A lone glutamate projects from a loop at this binding site, next to a sheet rich in aromatic and aliphatic side chains. The target is an archaeal protein containing a type II mannose-6-phosphate isomerase C-terminal domain, and the binder is a 71-residue minibinder. All structures and binding effects here come from computation, with none measured in the laboratory.

Target sequence: MKKKLKNYLMDQRPWGFEEILTKNEKTTVKILNIKPKKRNSLQTHKYRSEFWQILENNAKLTIGKKVIKAKPGDNFFIKKKEPHRIQALDKQVKILEISFGEFNEKDIERKEDDFGRV

Starting binder: SEEIRKEVEKLKEEALKGPEKAKEAAEKLIKIAAEYGLKIKPAKFKNKEILYLYAYSLMNLAGKMVEAADQ

Backbone model:
Amino acid sequence: MKKKLKNYLMDQRPWGFEEILTKNEKTTVKILNIKPKKRNSLQTHKYRSEFWQILENNAKLTIGKKVIKAKPGDNFFIKKKEPHRIQALDKQVKILEISFGEFNEKDIERKEDDFGRV
Amino acid sequence: SEEIRKEVEKLKEEALKGPEKAKEAAEKLIKIAAEYGLKIKPAKFKNKEILYLYAYSLMNLAGKMVEAADQ
């Protein structure tokens, strides 16, 4: 069903993949899929804030200076310029991400990256 | 389909009436999204603007899922 969305895009990443369901229609809705024992980059954005909801399996999150153990149903708000990262434990993690503001790949500042993308 | 599409448009109008209506609309849109395979849990917000944007995001997504199902 999701793959039939007119503007659906699946972005492959070294840590998993992202499904873009809506893009820059006042907000952007994505599903992040993080492979077991992988994590995305520790990153910031200048021009958007984000809402996260854990959809499947437990995750370890970095938000600002806090490290948080999160479970399905937990929700988090990430302010502009606030460092954030998602780490999957033994199972793949699925996260709903809604971006408020402009989503632009050039607005990603990576502070740490296991895959050399800094 | 057509019935769900009309419901989504109605919920868009209801959400603009205030924070309580926006919360109610978001909860109903979560149920619609589940029918199309996206399982979202209810969320709570204290910030009125964030609640409107969250509800808007779900309404926009639900509308697109209904359109996609008609293809």
């Amino acid at each position: 069903m999701k793959k039939k969305l007119k503007n659906y895009l699946m972005d492959q990443r070294p840590w998993g993949f992202e499904e873009i369901l809506t893009k820059n229609e006042k907000t952007t809705v994505k599903i992040l899929n993080i492979k077991p024992k992988k994590r995305n980059s520790l990153q910031t954005h200048k021009y958007r804030s984000e809402f996260w909801q854990i959809l499947e399996n437990n995750a370890k999150l970095t938000i600002g200076k806090k490290v948080i153990k999160a479970k399905p149903g937990d929700n988090f708000f990430i302010k502009k310029k606030e460092p954030h990262r998602i780490q999957a434990l033994d199972k793949q993690v699925k996260i709903l991400e809604i971006s408020f503001g402009e989503f632009n790949e050039k607005d990603i500042e990576r502070k740490e990256d296991d895959f050399g993308r800094v | 389909s057509e019935e769900i599409r009309k419901e989504v448009e109605k919920l868009k109008e209801e959400a603009l009436k205030g924070p309580e209506k926006a919360k109610e609309a978001a909860e109903k849109l979560i149920k619609i999204a589940a029918e199309y395979g996206l399982k979202i849990k209810p969320a709570k917000f204290k910030n009125k603007e964030i609640l409107y944007l969250y509800a808007y995001s779900l309404m926009n997504l639900a509308g697109k899922m209904v359109e996609a199902a008609d293809q």

The binder lays its third helix and the preceding loop across the target's sheet, near that glutamate, E25. Each variant is compared with the parent, meaning the best design so far.

Is the Y56F variant predicted to retain less affinity for the target than the parent?

Result: Yes, it is predicted to retain less. On the binder's third helix, Y56 hydrogen bonds to the backbone of target E25 and leans against K26. Phenylalanine lacks the hydroxyl and keeps no steady contact. The pose shifts, and binder A43, N60 and L61 lose their contacts with target F51, E25 and L21, respectively. The hydroxyl may help hold the helix in place.

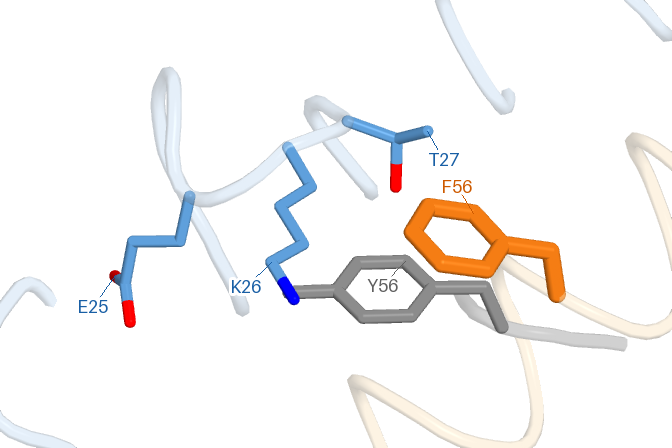
Y56F beside target E25, K26 and T27, with the old side chain gray, the new one orange and the target's residues blue. The close-ups each come from a single predicted structure, whose polar contacts are dashed; the description keeps to bonds found in a majority of the models.

How would you describe the predicted impact of Y36H on binding?

Result: Strongly negative, most likely. Y36, on the binder's second helix, rests against target M1. With histidine, no reliable binding arrangement emerges. A smaller, more polar ring may be a poor partner for methionine.

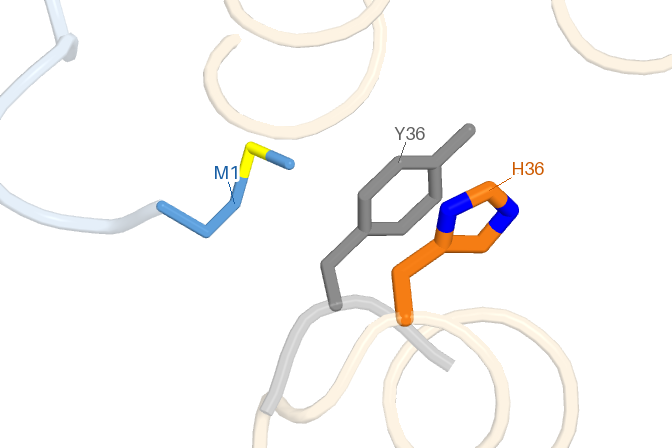
Y36H laid onto the parent's pose, beside target M1.

Is binding predicted to be lost with A69V?

Result: Yes, predicted binding declines sharply. A69, near the end of the binder's third helix, also touches target M1, and the valine variant cannot be placed with confidence. Valine branches close to the backbone, which could crowd this spot or destabilize the helix.

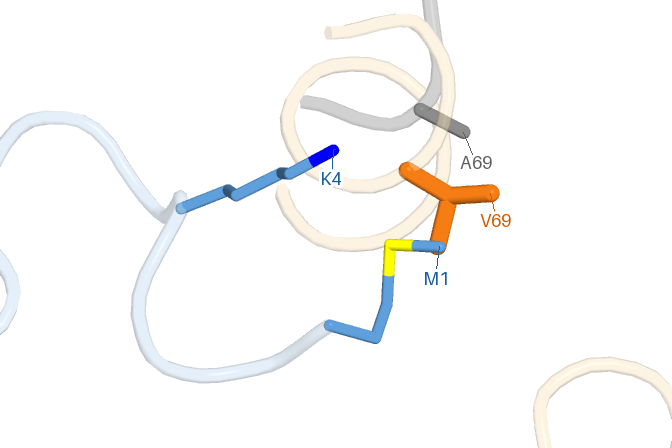
A69V laid onto the parent's pose, near target M1 and K4.

Is the L61W variant expected to retain less affinity than the parent?

Result: Yes, far less is expected. Binder L61 sits on the third helix against target L21 and T22. Tryptophan leaves the modelled complex uncertain, perhaps because its broad double ring cannot fit the space that leucine fills.

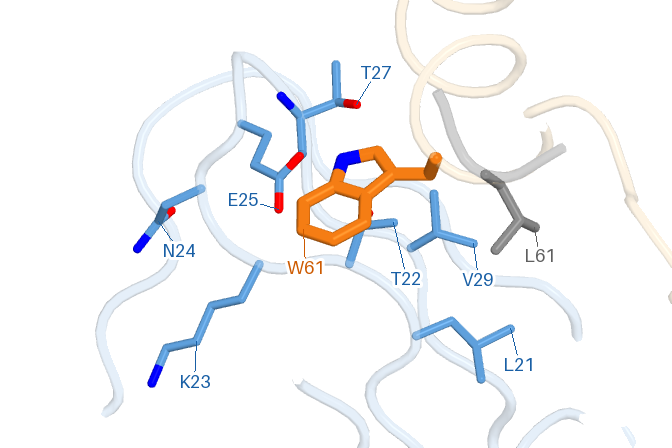
L61W laid onto the parent's pose, among target L21, T22, E25, T27 and V29.

What impact is K64I predicted to have on binding?

Result: Negative, most likely. K64, on the binder's third helix, lies against target T22 and forms a salt bridge with E25. Isoleucine gives up both and touches L5 instead, while binder A68 loses L5 and A69 loses M1. The new hydrophobic contact apparently does not make up for leaving the glutamate without this polar partner.

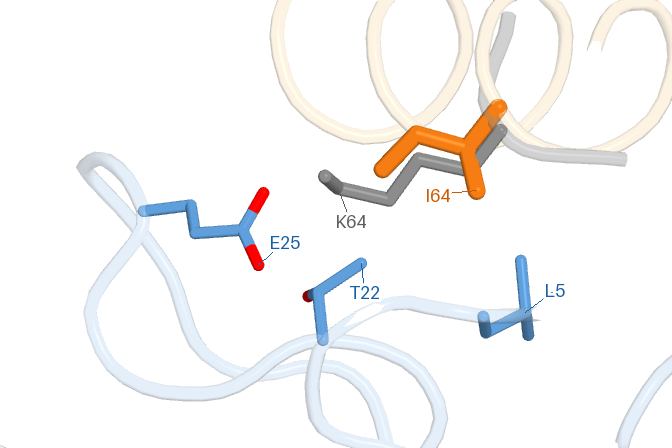
K64I with target L5, T22 and E25.

Is binding lost in the prediction for L61N?

Result: Yes, predicted binding falls steeply. Asparagine puts a polar amide where binder L61 meets target L21 and T22, and no dependable complex results. Together with the tryptophan variant, this suggests that the position needs both hydrophobic character and moderate size.

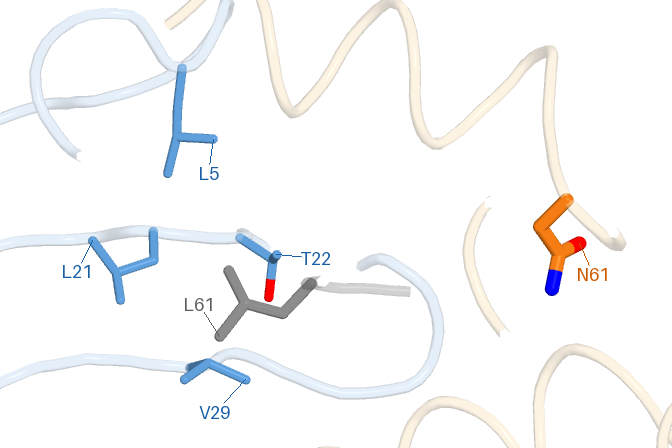
L61N laid onto the parent's pose, near target L5, L21, T22 and V29.

Does the A69L variant retain less computed affinity than the parent?

Result: Yes, its computed affinity is lower. Leucine touches target M1 just as the binder's alanine does, so the contacts do not explain the decline. It costs less than valine, consistent with leucine's greater ease in a helix.

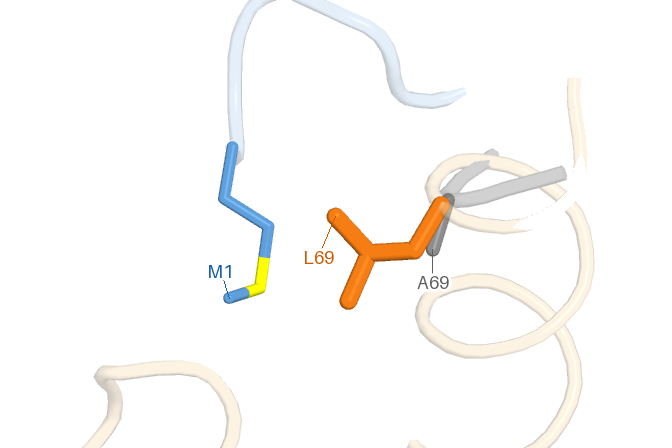
A69L beside target M1.

How would you describe the modelled impact of L38M on binding?

Result: Very negative, most likely. L38, in the binder loop after the second helix, rests on target I31. With methionine, the binder's placement becomes unreliable. Both side chains are hydrophobic, so the loss of a compact, branched shape may be what matters.

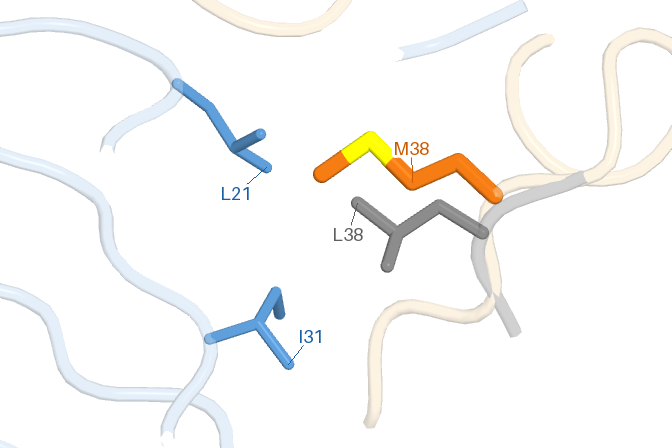
L38M laid onto the parent's pose, near target L21 and I31.

Is binding expected to be lost with I50T?

Result: Yes, a large decline is expected. I50, early in the binder's third helix, nestles against target F77 and F100. Threonine keeps F100 but no longer reaches F77, and binder A69 loses M1. A shorter side chain bearing a hydroxyl probably covers this aromatic patch poorly.

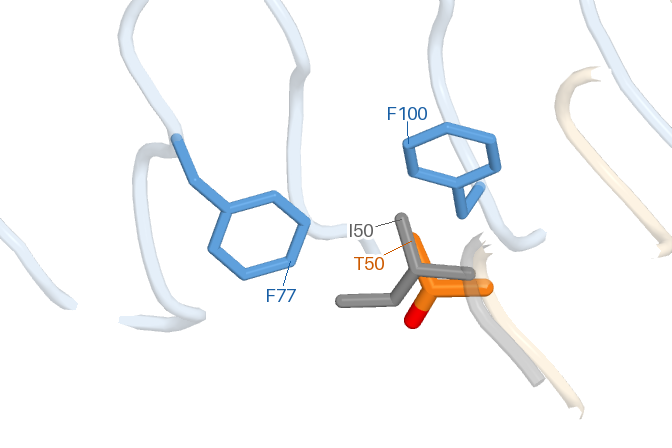
I50T with target F77 and F100.

Is the Y36L variant predicted to retain less affinity than the parent?

Result: Yes, much less is predicted. Replacing the binder tyrosine that meets target M1 again leaves no trustworthy complex. Leucine is hydrophobic and histidine aromatic, yet neither substitutes, which suggests that tyrosine's full size or its hydroxyl matters.

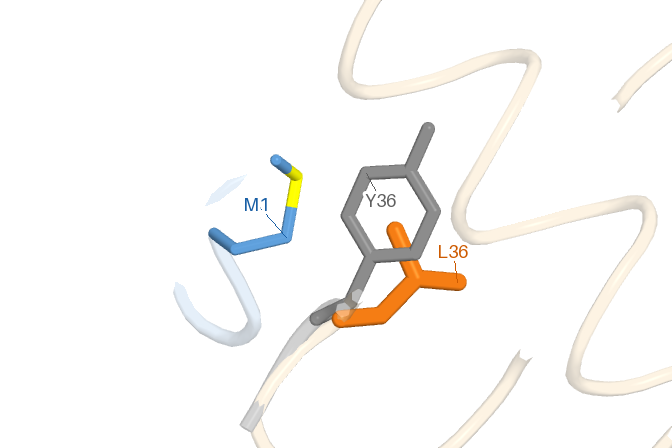
Y36L beside target M1.

What is the predicted impact of Y54I on binding?

Result: Negative, most likely. On the binder's third helix, Y54 lies against target F51 and I98. Isoleucine keeps F51 and trades I98 for F100, while binder F45 picks up F77. The new contacts do not compensate, possibly because a broad ring covers this part of the sheet better.

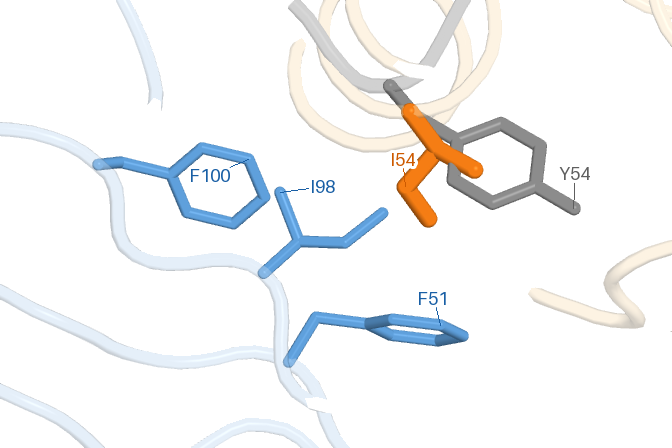
Y54I with target F51, I98 and F100.

Is binding predicted to be lost with K64H?

Result: No, a large gain is predicted, and this variant becomes the parent. Binder K64 touches target T22 and forms a salt bridge with E25, whereas histidine hydrogen bonds to E25 and fits against K6, T22 and E25. Binder N60 moves its hydrogen bond from the side chain of E25 to the backbone, and A69 loses M1. Unlike isoleucine, histidine offers both a surface for packing and a polar partner for the glutamate, which may explain the gain.

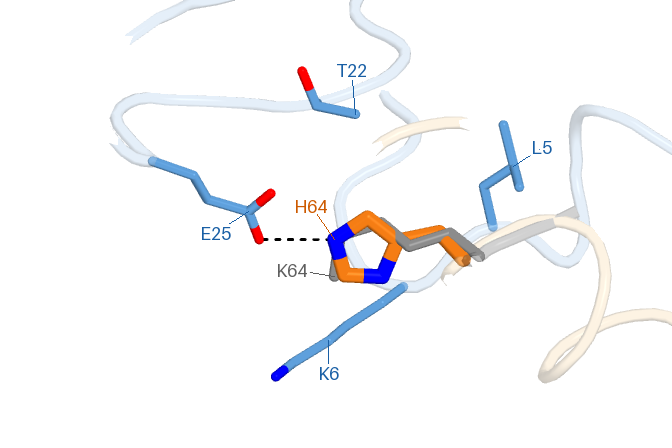
K64H with target L5, K6, T22 and E25.

Is the K41E variant expected to retain less affinity than the parent, which now carries H64?

Result: Yes, it is expected to retain far less. In the binder's loop, K41 makes a backbone hydrogen bond to target Q53 and touches P72 and G73. The glutamate variant has no convincing placement on the target. Its negative charge may be repelled by the nearby target residues E56 and D74.

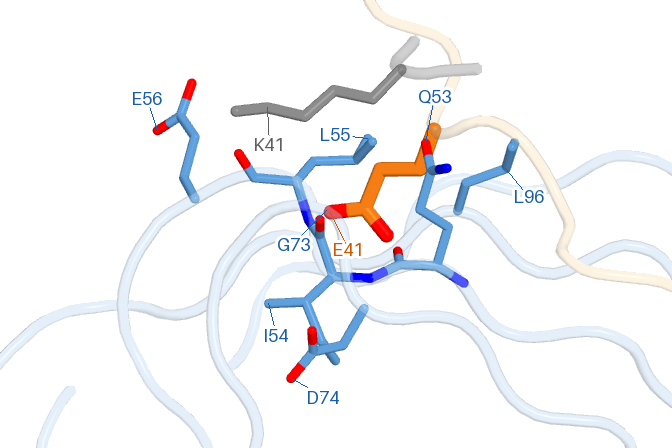
K41E laid onto the parent's pose, near target Q53, L55, E56, G73 and D74.

How would you describe the computed impact of K41F on binding?

Result: Positive, most likely, and the edit joins K64H in the parent. Phenylalanine preserves the lysine's backbone hydrogen bond to target Q53 and its contacts with P72 and G73. It also lies against Q53 and L55, and binder I40 now reaches L55. A positive charge thus seems unnecessary here, and a neutral ring appears to cover the surface better.

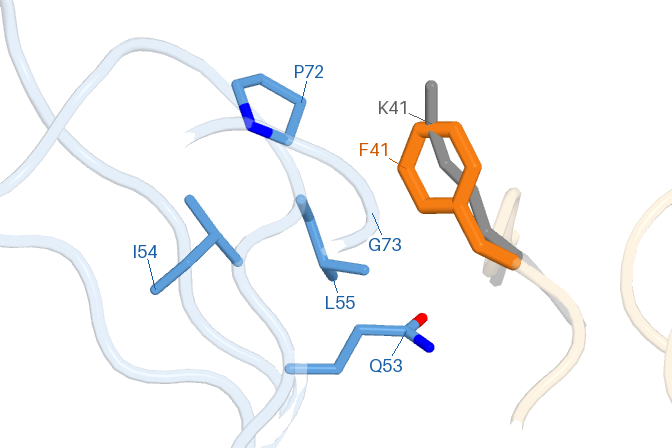
K41F with target Q53, L55, P72 and G73.

Is predicted binding lost with L38I?

Result: No, predicted binding is roughly preserved, and the parent keeps its leucine. In this parent, binder L38 only grazes target L21 and I31, while isoleucine touches K2. A branched hydrophobic replacement seems tolerable, though methionine was tried in an earlier parent and the comparison is therefore indirect.

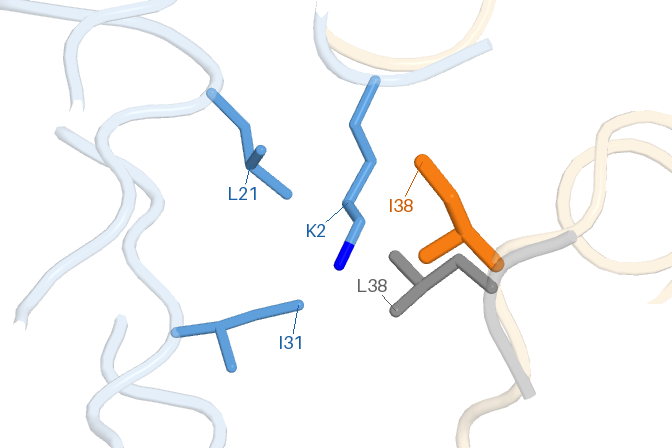
L38I with target K2, L21 and I31.

Is the A69M variant predicted to retain less affinity than the parent?

Result: Yes, less is predicted. Binder A69 now only brushes target M1, and methionine finds no lasting contact. Binder L38 settles onto I31, but A68 loses K4. As with valine and leucine, added bulk may disturb how the end of the helix sits.

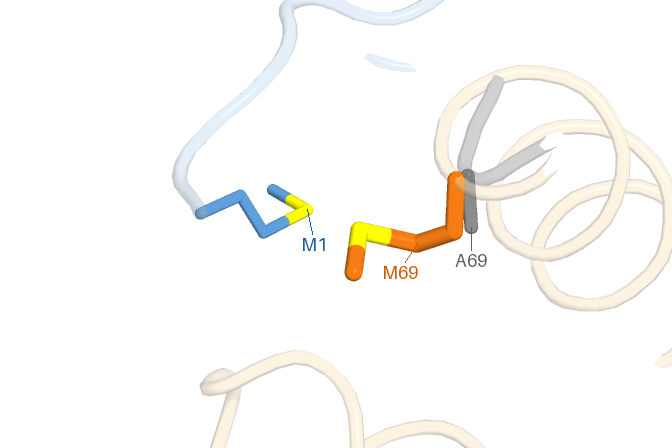
A69M beside target M1.

The best design overall is K41F+K64H, predicted to bind far better than the starting binder and with a confidently modelled interface.

Final binder: SEEIRKEVEKLKEEALKGPEKAKEAAEKLIKIAAEYGLKIFPAKFKNKEILYLYAYSLMNLAGHMVEAADQ

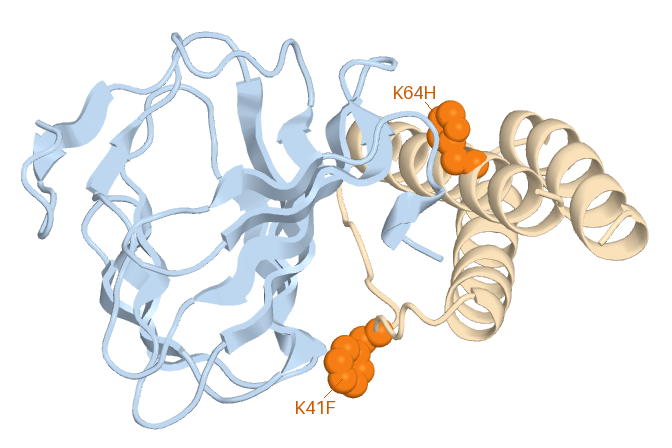
The whole final complex, with the target pale blue, the binder pale orange and the side chains of the K41F and K64H edits as orange spheres.

For this target, the predictions favor a hydrophobic core with well-placed polar groups at its edge. Binder I50 covers target F77 and F100, Y54 covers F51 and I98, and L61 meets L21 and T22. These positions appear to need, respectively, a branched hydrophobic side chain, an aromatic ring and a medium-sized hydrophobic side chain. Binder I40, A43, F45 and L53 extend the hydrophobic surface and S57 hydrogen bonds to target T27, though none of these was varied.

Around target E25 and K26, the predictions favor histidine at binder position 64 and tyrosine at 56, although the tyrosine's hydrogen bond is not seen in the final model. They also favor phenylalanine at 41 against target Q53, L55, P72 and G73, tyrosine at 36 against M1, leucine or isoleucine at 38, and alanine at 69. They argue against negative charge at 41, a purely hydrophobic side chain at 64, polar replacements at 50 or 61, extra bulk at 61 or 69, methionine at 38, and the tested substitutes for the tyrosines at 36, 54 and 56.